# Fitting a minibinder to a SnoaL-like protein

How does a small helical protein grip a surface that is largely greasy, yet edged with charges and exposed backbone? It has to cover the nonpolar side chains without stranding polar groups away from water. That is the problem posed by this site on a SnoaL-like domain-containing protein. All structures and binding effects here are computed, and would need experiments to confirm them.

Target sequence: MHPFRKAVESDDMDAVAALLADDVVFTSPVAFQPYAGKPITAAILRAVARVFEDFTYVREIANPDGRDHALVFTATVAGKKLQGCDFLHFDEHGRIDEFTVMVRPLSAAMALSEAMGAQFDRIAKEAAGE

Starting minibinder, 71 residues: SNLSPKEQAEKLIRELDELFEKYPSPESKKYFKKFQELKEEFKKAKTDKEYDKIKKALIVLKAFFVELINQ

Computed backbone of the complex, before any changes:
Amino acid sequence: MHPFRKAVESDDMDAVAALLADDVVFTSPVAFQPYAGKPITAAILRAVARVFEDFTYVREIANPDGRDHALVFTATVAGKKLQGCDFLHFDEHGRIDEFTVMVRPLSAAMALSEAMGAQFDRIAKEAAGE
Amino acid sequence: SNLSPKEQAEKLIRELDELFEKYPSPESKKYFKKFQELKEEFKKAKTDKEYDKIKKALIVLKAFFVELINQ
């Protein structure tokens, strides 16, 4: 089991944050503009962990060199079931430098966007180091 | 990579000034309030560490506001 999957499934968000490269680029399923940097990415992932219920990875796909991973998941947000995929690229030091998330269906993605909006104050404080 | 934390914060403030001017909305009230607070903190800031904290909060603010106006 990949260390990232183990950390997420254990709800160990400190371990998840430790796997991020300092220059990670995170692309959210509900925002067009990517986020740059570990502090904001870690804050967003902590918020997602608070928002998702019944989160489960159901499939893992990796290329032969292990540099690219796709982790398919299911979860619930505000009573709406969703399916998504975490696309990870690992740098030469084994840290995540590209992290893209895609989700379906549209109604669940909209619910996720709303729930993440409610996390704004906490995300801003955590990203700033508070 | 050439911009100081202060210059990066200044750039974000200019971008957000333009976005709030272009997209006024009742739904953005909490973001505008936070933006005003961050601008006041910027006026009082003196160290790169203080500017860096403000920059990071502005990045989050811009991301959430842009998502709101694109919905």

The binder's second and third helices face a helical stretch around target Phe120, and the third also reaches a loop bearing target Tyr35. Each trial modifies the running best, which is initially the starting design.

## 1. Lys53Phe + Lys56Ala

On binder helix 3, Lys53 grazes target Ala128, while Lys56 rests against target Pro39, Ala127 and Ala128. Does predicted binding rise after Lys53Phe + Lys56Ala?

Result: No, it falls. No reliable bound arrangement emerges, and the effects of the two substitutions cannot be separated.

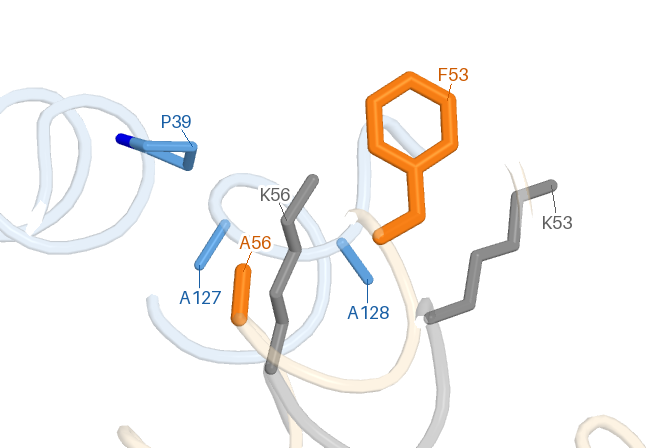
Lys53Phe + Lys56Ala near target Pro39, Ala127 and Ala128, with old side chains gray, new ones orange and target residues blue. These views use one predicted model apiece and draw its polar contacts as dashes; the text follows the consensus of the predictions, so the two can differ.

## 2. Phe64Tyr

Binder Phe64, on helix 3, nestles among target Met116, Gly117, Phe120 and Ile123. Does Phe64Tyr leave predicted binding unchanged?

Result: No, it goes down. The binder's placement becomes uncertain, perhaps because the added hydroxyl suits this nonpolar patch poorly.

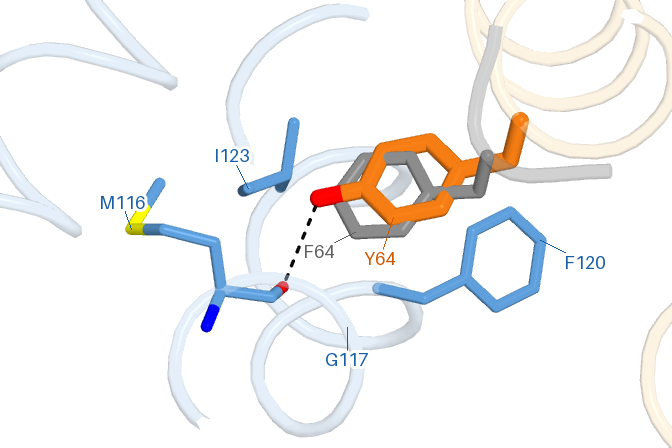
Phe64Tyr among target Met116, Gly117, Phe120 and Ile123.

## 3. Phe64Trp

Phe64Trp offers the same patch a larger ring system. What happens to binding in this variant?

Result: It is predicted to go down. There is no dependable structure to inspect, but tryptophan may be too bulky for the space.

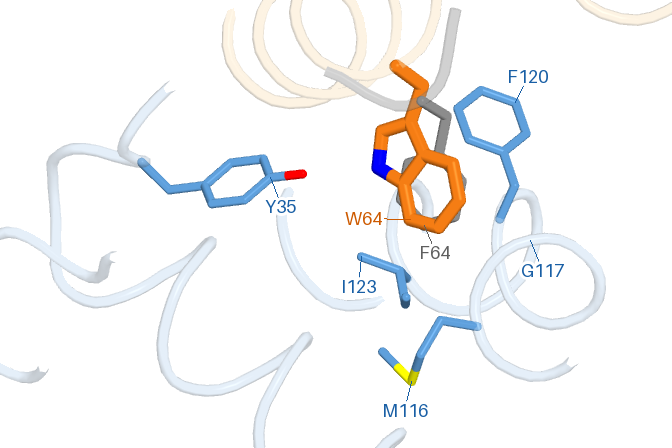
Phe64Trp with target Tyr35, Met116, Gly117, Phe120 and Ile123.

## 4. Lys53Leu

Lys53Leu changes only the binder lysine that brushes target Ala128. Does modelled binding rise?

Result: No, it falls. The binder cannot be placed with confidence. This peripheral position may prefer a polar side chain that is comfortable in water.

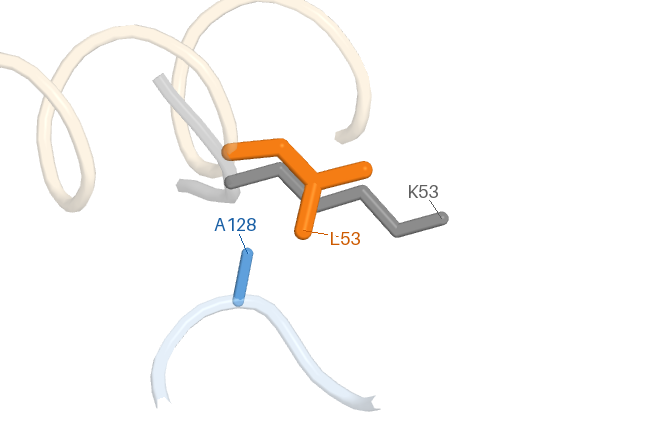
Lys53Leu beside target Ala128.

## 5. Lys56Asn

Binder Lys56 lies against the uncharged target residues Pro39, Ala127 and Ala128. Does Lys56Asn leave predicted binding unchanged?

Result: No, it goes up sharply, and this variant becomes the running best. Asn56 touches target Ala127 and hydrogen-bonds to its backbone. A short amide probably anchors this spot better than a long, flexible, charged chain.

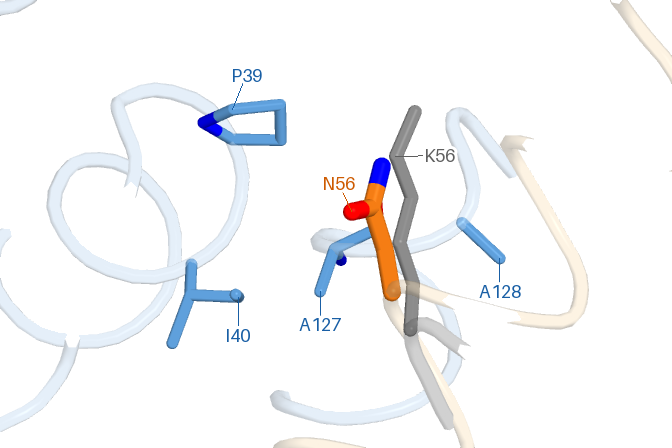
Lys56Asn with target Pro39, Ile40, Ala127 and Ala128.

## 6. Phe64Lys

In the running best, binder Phe64 contacts target Gly117, Phe120 and Ile123. What happens to binding in the Phe64Lys variant?

Result: It is predicted to drop steeply. No trustworthy arrangement is found. Losing the ring and bringing a charge into greasy surroundings are both likely costs.

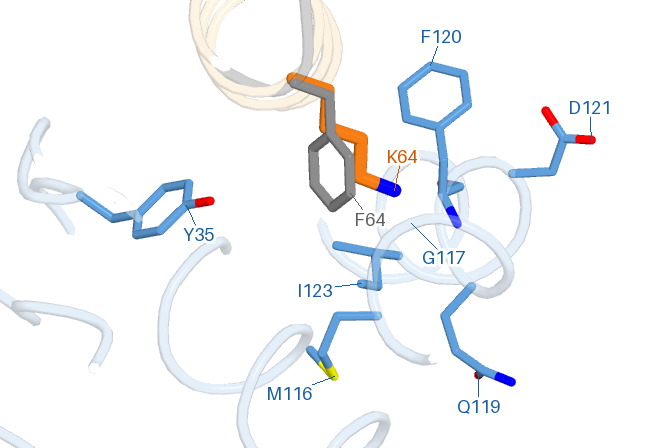
Phe64Lys laid onto the earlier design's pose, near target Met116, Gly117, Phe120 and Ile123.

## 7. Glu41Lys

Glu41, on binder helix 2, sits close to target Glu130, which is also negatively charged. Does computed binding rise after Glu41Lys?

Result: Yes, it rises greatly, and the substitution is kept. Lys41 forms a salt bridge with target Glu130, so the gain plausibly comes from turning repulsion into attraction.

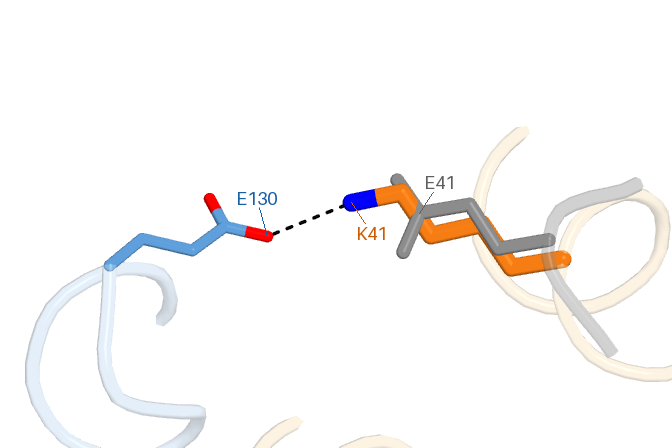
Glu41Lys beside target Glu130.

## 8. Lys34Met + Ala63Gly

Binder Lys34, on helix 2, leans on target Phe120, while binder Ala63, on helix 3, meets target Tyr35. Does Lys34Met + Ala63Gly leave predicted binding unchanged?

Result: No, it goes up, and both substitutions carry forward. Met34 reaches target Phe120, Asp121 and Ala124. Gly63 hardly meets target Tyr35, but binder Ile59 now rests against that ring. Either adjustment in packing could explain the gain.

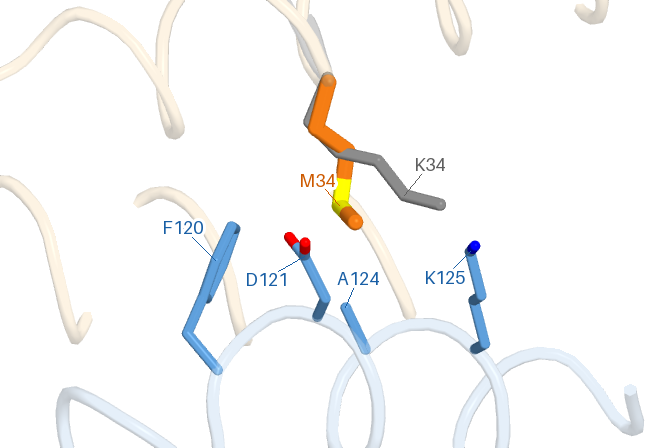
Lys34Met with target Phe120, Asp121, Ala124 and Lys125.

## 9. Tyr31Leu

Tyr31, on binder helix 2, also lies against target Phe120. What happens to binding with Tyr31Leu?

Result: It is expected to fall sharply. Leucine still touches Phe120, but binder Lys30 loses its hydrogen bond to the backbone of target Gly117. Tyrosine's particular shape may help seat this part of the helix.

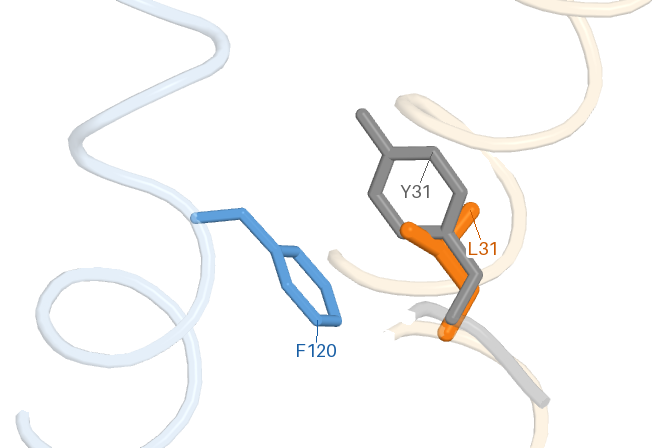
Tyr31Leu beside target Phe120.

## 10. Leu61Thr

Binder Leu61 contacts target Phe120 from helix 3. Does predicted binding rise after Leu61Thr?

Result: Yes, it rises, giving a new running best. Thr61 keeps the contact, while binder Met34 trades target Asp121 for Lys125. The smaller side chain may let the helices settle differently, though the contacts offer no clear explanation.

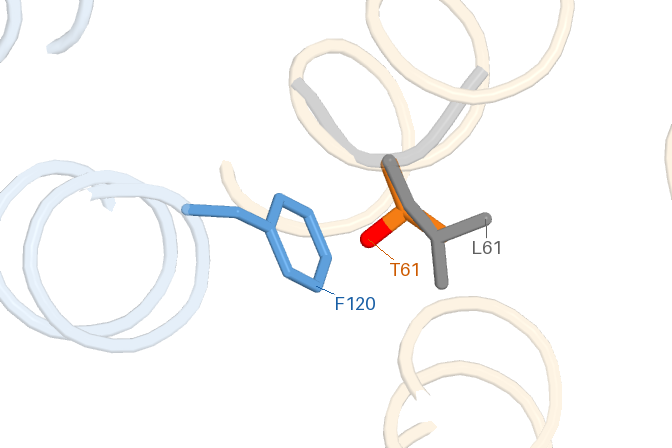
Leu61Thr beside target Phe120.

## 11. Lys53Arg

Binder Lys53 now rests against target Ala128. Does Lys53Arg leave modelled binding unchanged?

Result: Yes, essentially, so lysine stays. Arginine makes the same contact, and one long, positive side chain seems able to stand in for the other.

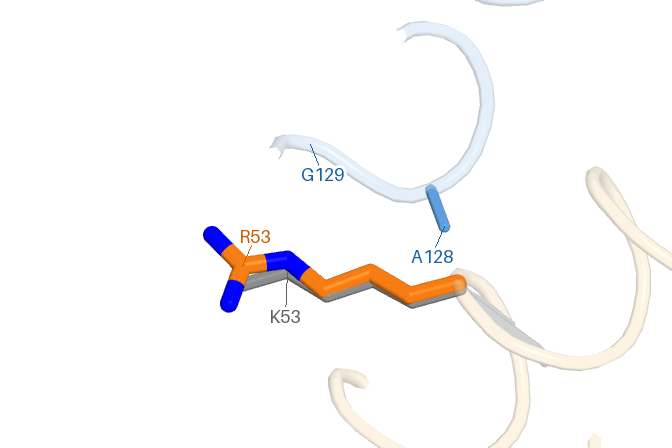
Lys53Arg near target Ala128 and Gly129.

## 12. Phe64Thr + Glu67Phe

Binder Phe64 sits among target Met116, Gly117, Phe120 and Ile123, and Glu67, a turn along helix 3, touches target Ala31. What happens to binding with Phe64Thr + Glu67Phe?

Result: It is predicted to fall a long way. The binder shifts position, with Thr64 on target Ala124 and Phe67 against target Tyr35, Ile44, Phe120 and Ile123. The relocated ring apparently cannot replace the original, although neither substitution can be blamed alone.

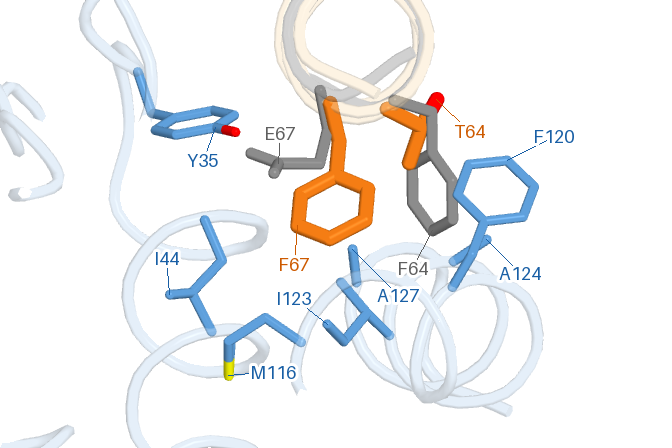
Phe64Thr + Glu67Phe, with the old binder laid onto the new pose, near target Tyr35, Ile44, Phe120, Ile123 and Ala124.

## 13. Gly63Val

Binder Gly63 only skims target Tyr35. Does computed binding rise after Gly63Val?

Result: No, it stays about flat, and glycine remains. Val63 contacts target Gln33 and Tyr35, but binder Ile59 loses its hold on Tyr35, so the changes may cancel.

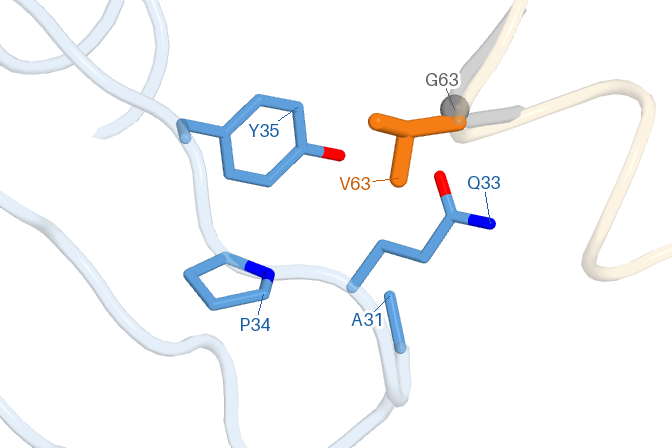
Gly63Val with target Ala31, Gln33, Pro34 and Tyr35.

## 14. Lys53Ser + Gly63Asn

Binder Lys53 and Gly63 lie beside target Ala128 and Tyr35, respectively. Does Lys53Ser + Gly63Asn leave predicted binding unchanged?

Result: Yes, roughly, and neither is kept. Ser53 hydrogen-bonds to the backbone of target Ala128, and Asn63 to that of target Gln33 and Pro34. These bonds may merely repay the cost of giving up bonds to water.

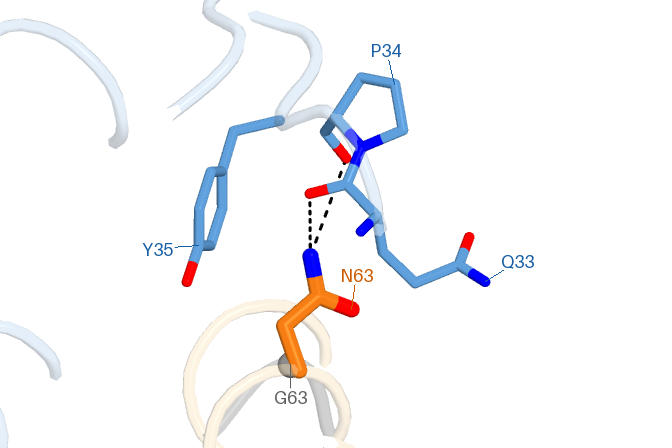
Gly63Asn with target Gln33, Pro34 and Tyr35.

## 15. Tyr31Ala

Tyr31Ala trims a binder side chain lying against target Phe120 down to a methyl group. What happens to binding?

Result: It is predicted to go down. Alanine scarcely reaches Phe120, and the hydrogen bond from binder Lys30 to target Gly117 disappears. Both losses probably matter, though they do not explain why leucine's penalty is larger.

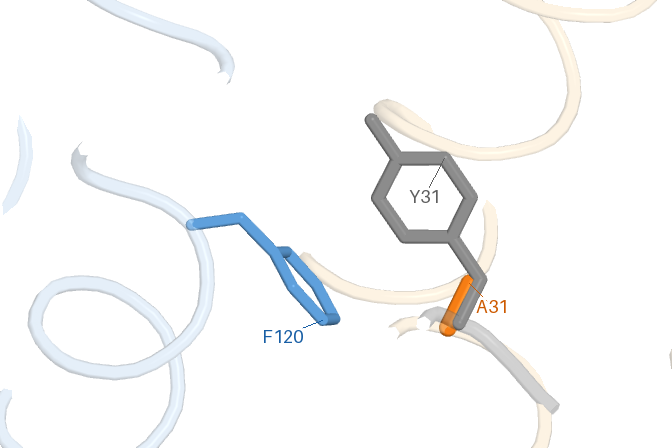
Tyr31Ala beside target Phe120.

## 16. Tyr31Trp

Tyr31Trp replaces the same binder tyrosine with a larger aromatic residue. Does modelled binding rise?

Result: No, it falls steeply. Tryptophan still touches target Phe120, so the contacts leave the drop unexplained. The position may need tyrosine's shape or its hydroxyl.

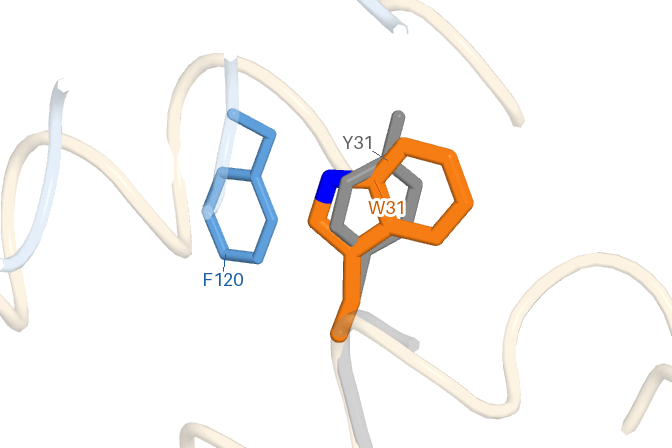
Tyr31Trp beside target Phe120.

## 17. Lys62Thr

Lys62, on binder helix 3, makes no lasting contact with the target. Does Lys62Thr leave predicted binding unchanged?

Result: Yes, about unchanged, and lysine stays. Threonine does not engage the target either, which probably explains the indifference.

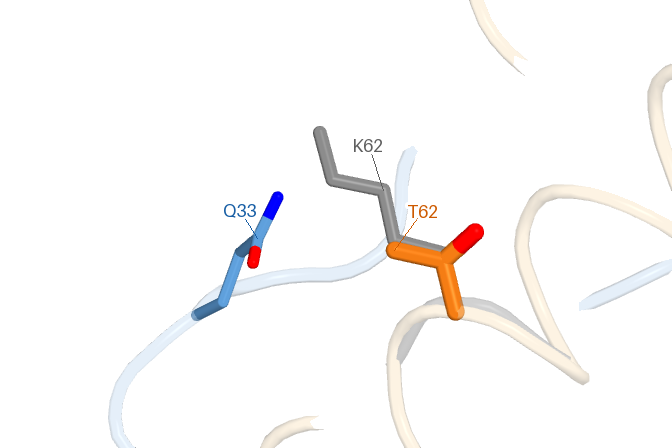
Lys62Thr shown with target Gln33.

## The overall best design

The best design comes from trial 10 and carries Lys34Met + Glu41Lys + Lys56Asn + Leu61Thr + Ala63Gly. It is predicted to bind far better than the start, with a confidently modelled interface.

Final sequence: SNLSPKEQAEKLIRELDELFEKYPSPESKKYFKMFQELKEKFKKAKTDKEYDKIKNALIVTKGFFVELINQ

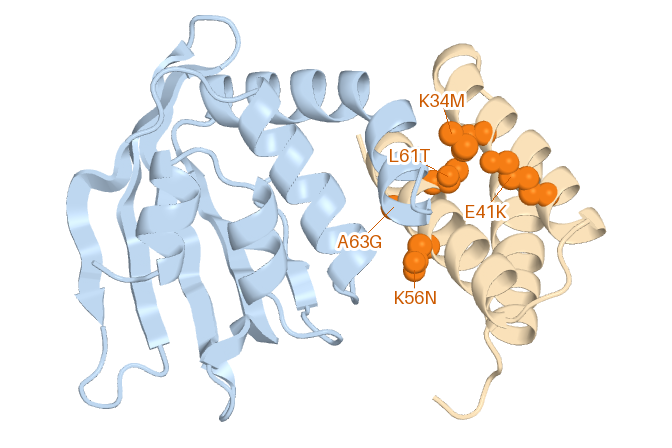
The final complex, with the target pale blue, the binder pale orange and side chains that differ from the start as orange spheres.

## What this target wants

The predictions favor a mostly nonpolar collar around target Phe120, formed by binder Tyr31, Met34, Val60, Thr61 and Phe64. Fit appears to matter as much as greasiness, since Tyr31 and Phe64 outperform every replacement tried, including other aromatics. Threonine is preferred to leucine at 61, while Met34 is supported only together with Gly63.

Around that core, they favor well-matched polar partners: binder Asn56 bonding to the backbone of target Ala127, Lys30 bonding to that of target Gly117, and a positive residue at 41 facing target Glu130. Binder positions 62 and 63 look tolerant, and 53 accepts the polar residues tried, although extra contacts do not by themselves improve predicted binding.

The choices they disfavor are a negative charge at binder position 41, a greasy side chain at 53, and swapping out the ring at either 31 or 64.